Designing a nanobody against a Streptomyces response regulator

The starting design is a 123-residue nanobody that rests its framework and all three CDR loops against a DNA-binding response regulator from Streptomyces. All structures and binding effects here are computed, not measured.

Target: MTYRTTDNQRTGPQEDFSSIPAAPPTPGDLHAIPSLTPREREVLTLLGYAADNREISRRLGIAERTVKAHLTNLMTKIKVSSRTEAALYAYAHHGSLTDRP

Starting binder: QVQLQESGGGLVQAGGSLRLSCAASGQTDSLDFMGWFRQAPGKEREFVALISLSRDIAYYADSVQGRFTISRDNAETTVYLQMNSLKPEDTAVYYCAAFDPDDDDDLDDELYWGQGTQVTVSS

Backbone model:
């Protein structure tokens, strides 16, 4: 088993020689979650379920252009540069997104 | 433009192991990540594991950290999920996913899915 414990933001990875993780932080600013509006948090949560924009639009009852506007705003706040990075952020921080503040 | 073929699911007793495979074919050069999601009946689709194809960096859901390992075959665009110490709550259909980070609109996903493979862990 190998993992580095110098990073205190994430739990350390585990012990398989077929994949030796260099566990860098996921993209984005974890401290930004409280700054998300309720709608931005809902969009980001659905990204964490791998929903596409049409599914997000349907589930939230908003136009796809409105989904994209929320994506733009939340991406600025969490400091990611692509929808894929926003999705990775949502995957990595799923517990923080679904907990009530 | 990308097809994903999963294999390796099945029935196993708690504490057992399974290994899933996913082979990607088609226009795979632009894929940035591949990985696995799962969905149990009546639940949302849940992230399991993801690997960066350019950096070979793996990411895991907290619920599987230390038990599951994602890896890839450098010779082909194939990813594997080694699932050890399986629990009944791991029972789900497991889907391979592949991510194309950009096309013409970087706010839309280019996300490809396999057909799913059932994993059943009996208690």
């Amino acid at each position: 088993m190998t993992y580095r414990t110098t990073d205190n933001q994430r739990t350390g990875p585990q012990e398989d020689f077929s994949s030796i993780p260099a566990a860098p932080p996921t993209p984005g600013d974890l401290h930004a979650i409280p700054s998300l509006t309720p709608r931005e948090r809902e969009v980001l949560t659905l990204l964490g379920y791998a929903a596409d924009n049409r599914e997000i639009s349907r589930r939230l009852g908003i136009a796809e252009r409105t989904v994209k506007a929320h994506l733009t705003n939340l991406m600025t706040k969490i400091k990611v540069s692509s929808r894929t990075e926003a999705a990775l952020y949502a995957y990595a921080h799923h517990g923080s997104l679904t907990d009530r503040p | 433009q990308v097809q994903l073929q999963e294999s390796g699911g099945g029935l196993v007793q708690a504490g057992g192991s399974l290994r899933l495979s996913c082979a990607a074919s088609g226009q795979t050069d632009s894929l940035d990540f591949m990985g696995w999601f799962r969905q149990a009946p009546g639940k949302e689709r849940e992230f399991v594991a993801l690997i960066s194809l350019s950096r070979d960096i793996a990411y895991y859901a907290d619920s599987v950290q230390g038990r599951f390992t994602i890896s890839r075959d450098n010779a082909e665009t194939t990813v594997y999920l080694q699932m050890n110490s399986l629990k009944p709550e791991d029972t789900a259909v497991y889907y391979c996913a592949a991510f194309d980070p950009d096309d013409d609109d970087d706010l839309d996903d280019e996300l490809y899915w396999g057909q799913g493979t059932q994993v059943t862990v009996s208690s």

Numbering runs sequentially along each chain, without an antibody scheme. The binder's framework residues F37, F47 and W113 cover target A50 and Y91, while its E44 pairs with target R59 and its R45 hydrogen-bonds to the target backbone. CDR1 and CDR2 meet the surface around target L88, and the acidic CDR3 lies against target K68 and R83. Each design is compared with its parent, the best design so far.

True or false: L50Q+Y59T binds less tightly than the starting design?

Prediction: True, far less tightly. In the parent's CDR2, L50 rests on target Y91, and Y59 on target T26 and L88. The polar replacements may undo this packing, but their modelled pose is too uncertain to tell.

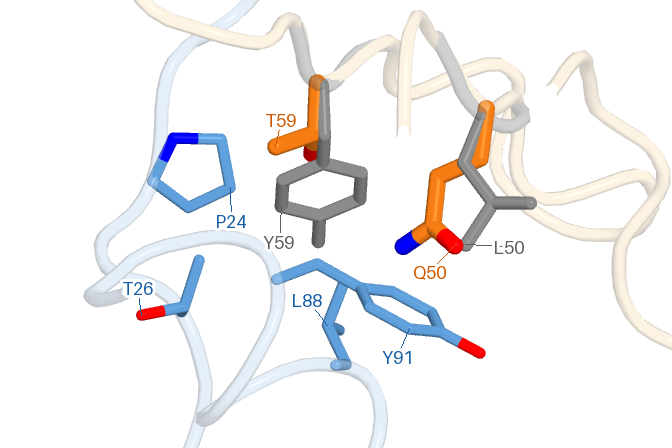
L50Q+Y59T on the parent's pose, with old side chains gray, new ones orange, and target P24, T26, L88 and Y91 blue. In every panel, a dashed line is a polar contact in that particular model; the text goes by what most predictions agree on, which may be fewer bonds.

Is it true, as a colleague suspects, that P101E+L107A binds more poorly than the parent?

Prediction: Yes. In CDR3, E101 gains a hydrogen bond to target S82, but A107 loses leucine's packing against target K68 and M75 and its backbone hydrogen bonds to N53 and R83. The binder shifts, and the losses probably outweigh the gain.

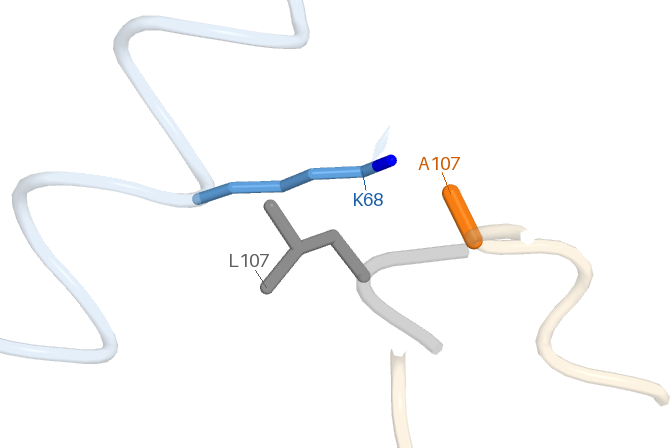
L107A beside target K68, with the parent overlaid on the new pose.

Would L50Q+I57R raise or lower binding relative to the parent?

Prediction: Lower it, greatly. These CDR2 mutations replace hydrophobic side chains that touch target Y91 and P24. No reliable pose emerges, as with the earlier L50Q design, which casts suspicion on glutamine without isolating it.

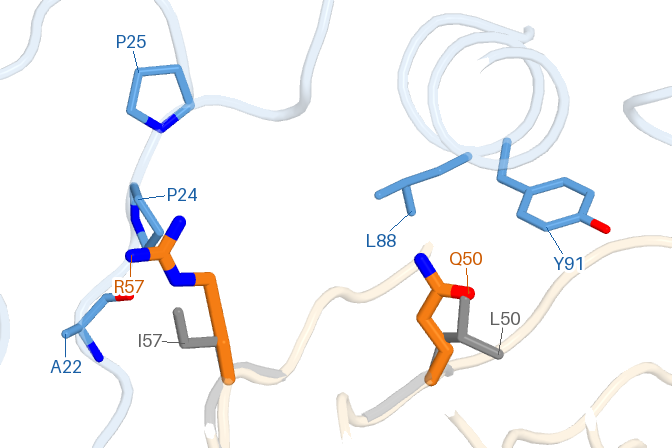
L50Q+I57R on the parent's pose, near target P24, L88 and Y91.

Where does D106W+L107D land relative to the parent?

Prediction: Below it. In CDR3, D107 forms a salt bridge with target K68, but neighbouring D108 loses its own, and the backbone hydrogen bonds at 107 disappear. W106 only grazes the target, so its bulk seems to offer little compensation.

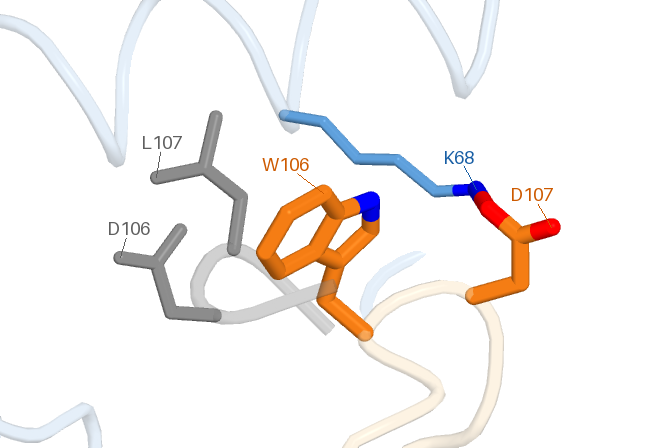
D106W+L107D beside target K68, with the parent overlaid on the new pose.

True or false: F33Y+D109E weakens binding compared with the parent?

Prediction: False; it binds more tightly and becomes the parent. In CDR1, Y33 keeps phenylalanine's contacts with target T84 and L88. In CDR3, D109 simply lies against target R83, whereas E109 forms a salt bridge with it and a hydrogen bond to T84. Glutamate's longer reach plausibly helps, though the mutations are not tested separately.

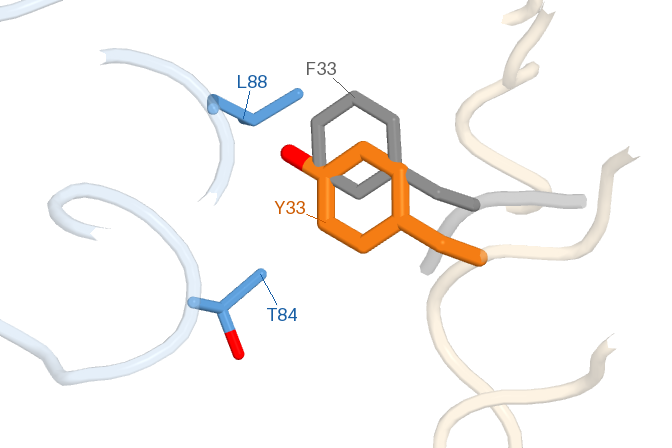
F33Y beside target T84 and L88.

A colleague thinks D32S+L111Q binds more poorly than this parent. Do you agree?

Prediction: No, it binds more strongly, and both mutations carry forward. In CDR3, L111 only packs against target A50, while Q111 hydrogen-bonds to that residue's backbone and touches target D52. An amide appears to suit this polar spot. In CDR1, S32 gives up a marginal contact with target T84.

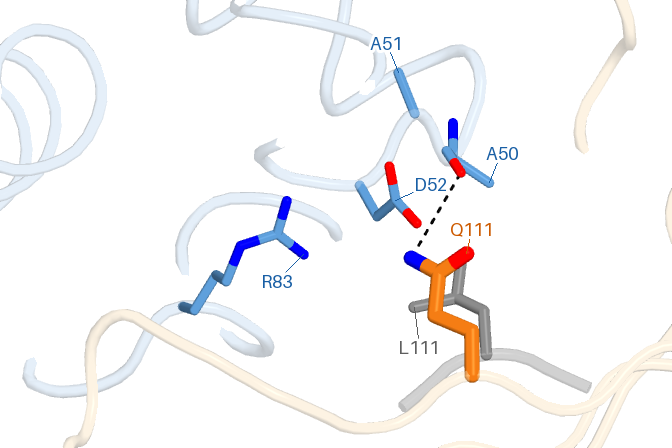
L111Q among target A50, A51, D52 and R83.

Should D106Q+E109W raise or lower binding relative to the new parent?

Prediction: Lower it, most likely. W109 lies against target R83 and T84 but lacks glutamate's salt bridge and hydrogen bond. Q106 also loses the backbone hydrogen bond that D106 now makes with target R83. Packing seems a poor substitute for these polar links.

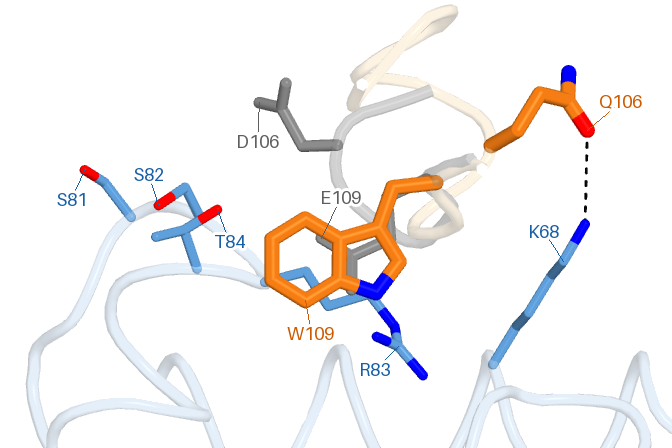
D106Q+E109W near target K68, S82, R83 and T84.

Where does L107V+E109Y stand against the parent?

Prediction: Far below it. The shorter V107 still touches target K68 and L71 but no longer reaches M75. Y109 stays against target R83 without a charge to pair with it, and the hydrogen bond to target T84 goes. Either mutation could account for the drop.

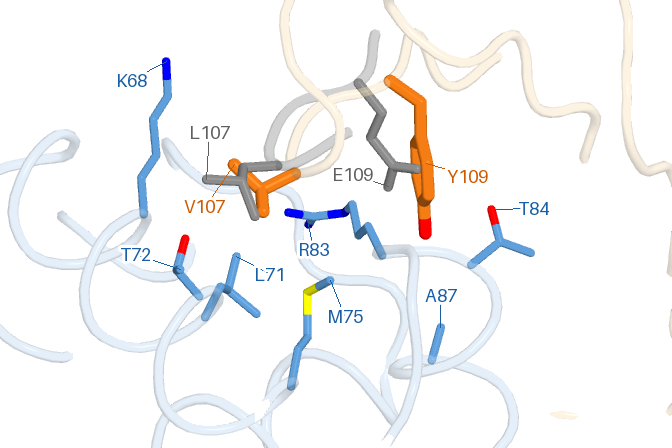
L107V+E109Y among target K68, L71, M75, R83 and T84.

True or false: D100V binds less tightly than the parent?

Prediction: False; it binds more tightly and becomes the parent. Neither aspartate nor valine at this CDR3 position holds a lasting contact with the target, so contacts do not explain the gain. Removing a charge from such an acidic loop might steady its bound shape.

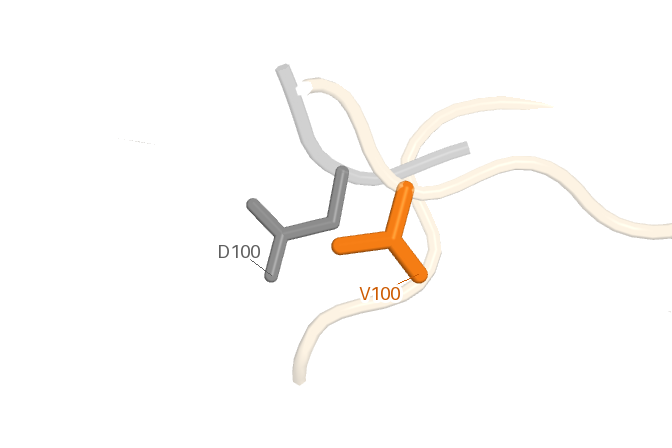
D100V, with no target residue near enough to draw.

Is a colleague justified in expecting poorer binding from P101S+Q111L than from this parent?

Prediction: Yes. Restoring leucine at 111 removes the hydrogen bond to target A50 and the contact with D52, consistent with glutamine being useful. However, replacing P101 may also loosen CDR3, and binder D105 loses its salt bridge to target K68 as the pose moves.

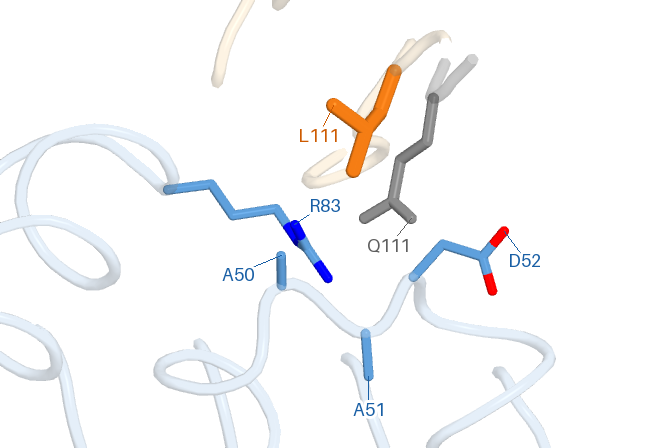
Q111L among target A50, A51, D52 and R83.

Would you expect R55M+D108W to strengthen or weaken the parent's binding?

Prediction: Weaken it, substantially. Position 55 in CDR2 makes no stable contact either way. In CDR3, W108 presses against target N53, E64 and K68, where aspartate only skims the surface. Fitting the ring may displace the binder, whose D105 and Q111 lose their links to target K68 and D52, respectively.

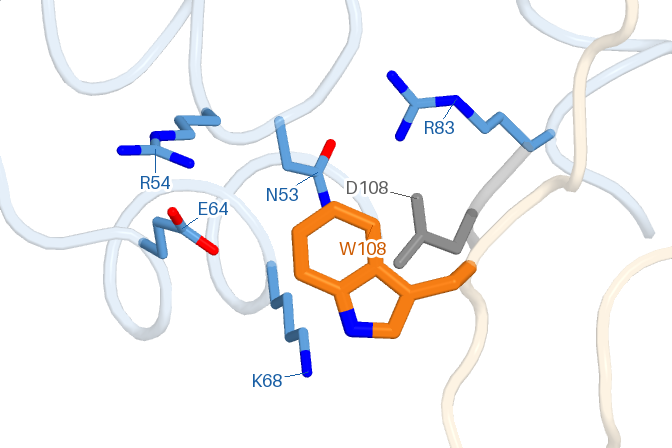
D108W near target N53, E64, K68 and R83.

Where does I57A+P101W land beside the parent?

Prediction: Far below it. A57 in CDR2 loses isoleucine's packing with target P24. W101 makes fuller contact with target T84 than proline does, but the binder shifts and its D105 no longer pairs with target K68. The added contact apparently cannot repay these losses.

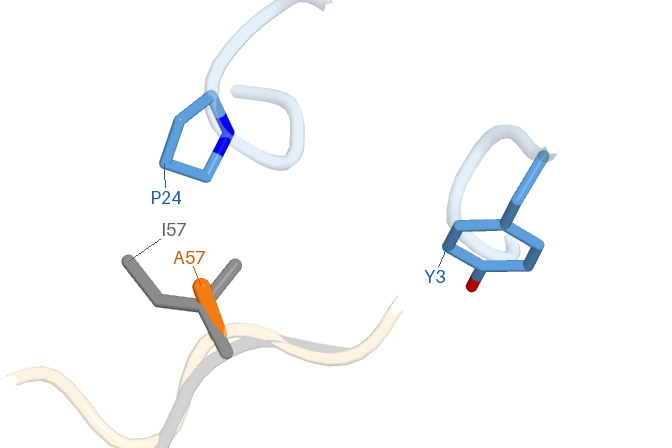
I57A near target Y3 and P24.

True or false: L50F+R55Y holds the target less tightly than the parent does?

Prediction: True. In CDR2, L50 now only brushes target L88 and Y91, whereas F50 packs against both; position 55 remains disengaged. These contacts alone do not explain the decline, although the shifted pose suggests the ring may be awkward to accommodate.

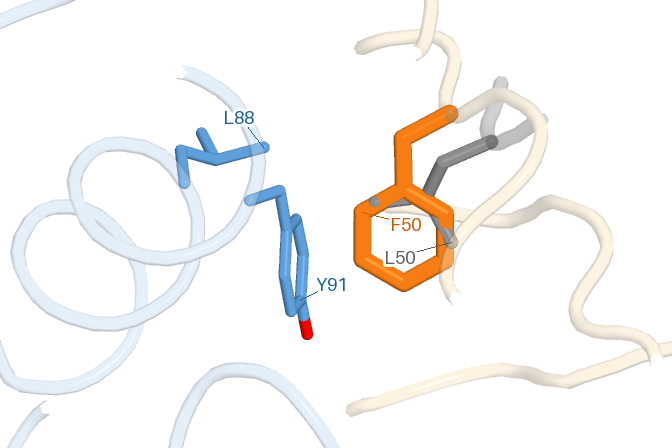
L50F beside target L88 and Y91.

Does L107A+Q111E bind more poorly than the parent, as a colleague believes?

Prediction: Yes, much more poorly. A107 touches target L71 but gives up leucine's contacts, and E111 trades the hydrogen bond to target A50 for a salt bridge with R83. The disruption appears to spread: binder R45 loses its hydrogen bonds to the target backbone, and binder D105 its salt bridge.

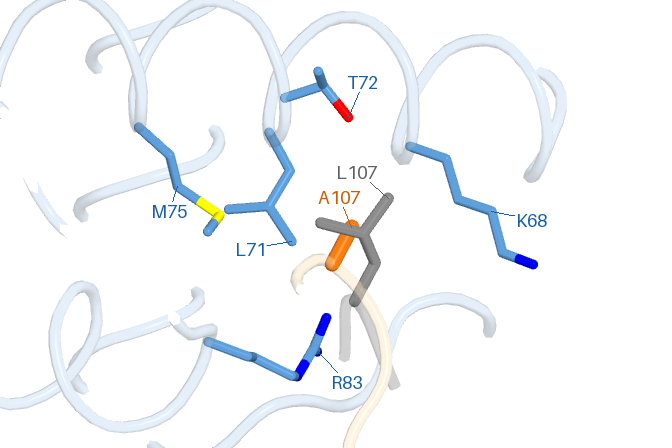
L107A among target K68, L71, M75 and R83.

Is D106N+L107W likely to raise or lower binding relative to the parent?

Prediction: Lower it, sharply. W107 spreads across target L71, T72, M75 and S81 and hydrogen-bonds to T72. Yet backbone hydrogen bonds from binder 106 to target R83 and from binder 107 to target N53 vanish, along with the binder's D105 salt bridge. The large ring may push CDR3 out of place.

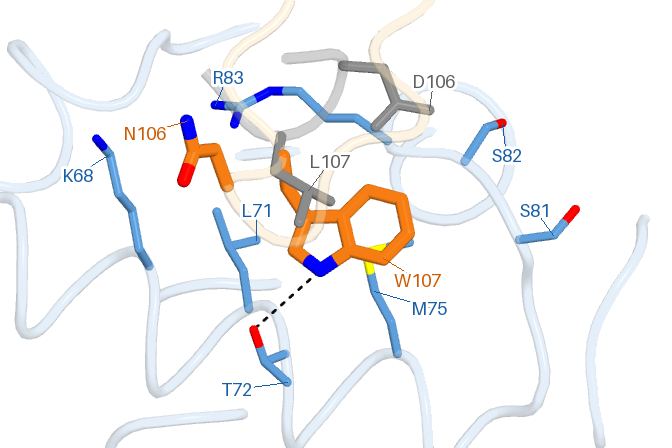
D106N+L107W near target K68, L71, T72, M75 and R83.

How does L50M+D56S place against the parent?

Prediction: On par, so the parent stays. In CDR2, M50 settles against target Y91, which leucine only brushes, and position 56 remains out of steady contact. Flexible methionine seems tolerated, though binder Q111 loses touch with target D52.

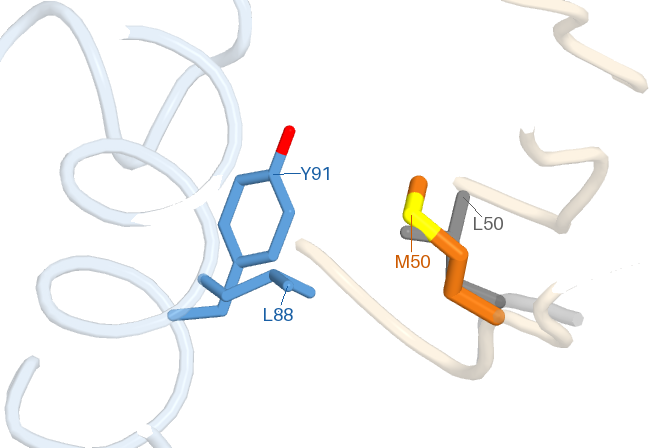
L50M beside target L88 and Y91.

True or false: D106Y+L107I binds less tightly than the parent?

Prediction: True. Y106 preserves the backbone hydrogen bond with target R83. I107 keeps leucine's packing and adds target L71, but loses its own backbone bond to target R83. The contacts give no clear explanation, though isoleucine's branching near the backbone could matter.

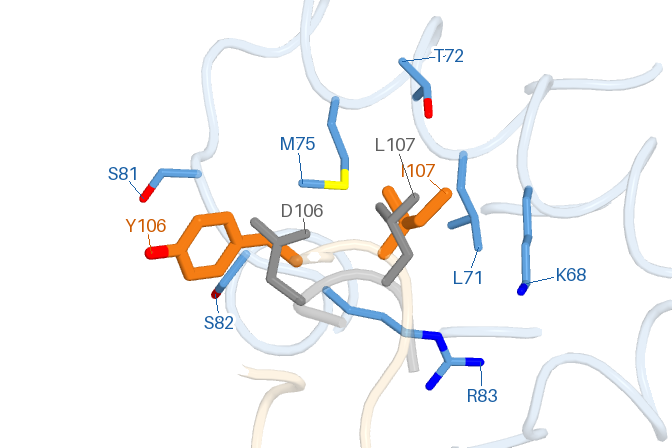
D106Y+L107I among target K68, L71, M75 and R83.

A colleague expects L50P+I57L to bind more poorly than the parent. What is your view?

Prediction: It does, by a wide margin. P50 touches target L88 but not Y91, and L57 leaves target P24. Although binder A58 gains backbone hydrogen bonds with target P21 and A23, proline may distort the strand leading into CDR2.

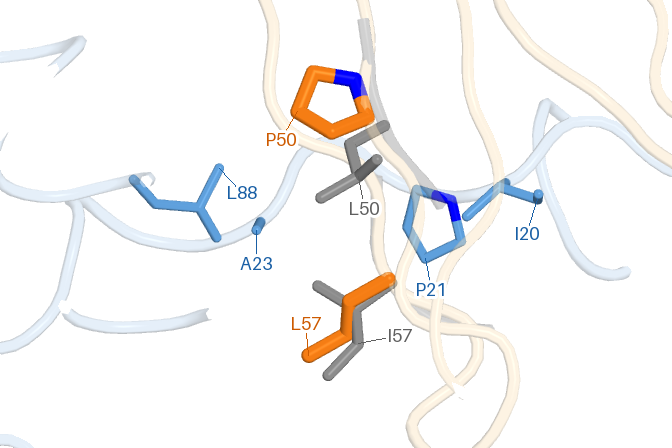
L50P+I57L near target I20, P21, A23 and L88, with the parent overlaid on the new pose.

The best design overall carries D32S+F33Y+D100V+D109E+L111Q. It has a confidently modelled interface and is predicted to bind far better than the start.

Final binder: QVQLQESGGGLVQAGGSLRLSCAASGQTDSLSYMGWFRQAPGKEREFVALISLSRDIAYYADSVQGRFTISRDNAETTVYLQMNSLKPEDTAVYYCAAFVPDDDDDLDEEQYWGQGTQVTVSS

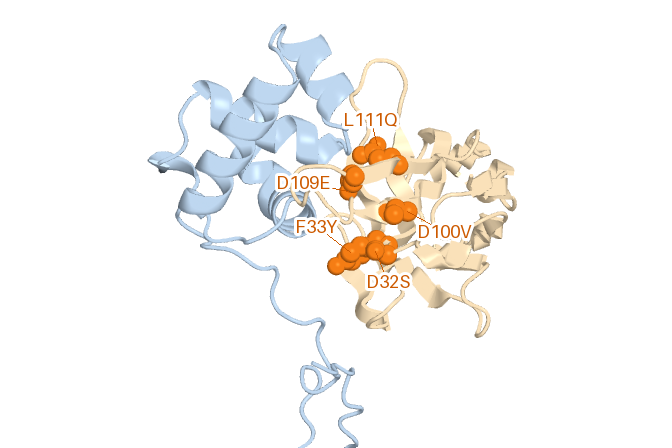
The final complex, with the target pale blue, the binder pale orange and the mutated side chains as orange spheres.

The predictions favor a binder that keeps aromatic F37, F47 and W113 over target A50 and Y91, acidic E44 beside target R59, and R45 bonded to the target backbone. Its Y33, I57 and Y59 supply packing against target T84, P24 and L88, respectively, while leucine or methionine appears to suit binder position 50.

In CDR3, they favor acidic D105 and E109 facing target K68 and R83, D106 bonded through its backbone to target R83, leucine at 107 against target K68 and M75, and glutamine at 111 reaching the backbone of target A50. Valine at binder position 100 is the only gain tested alone. They disfavor designs that replace L107, put glutamine, proline or phenylalanine at 50, or add bulky aromatics to CDR3, where new packing often comes at the cost of existing polar bonds.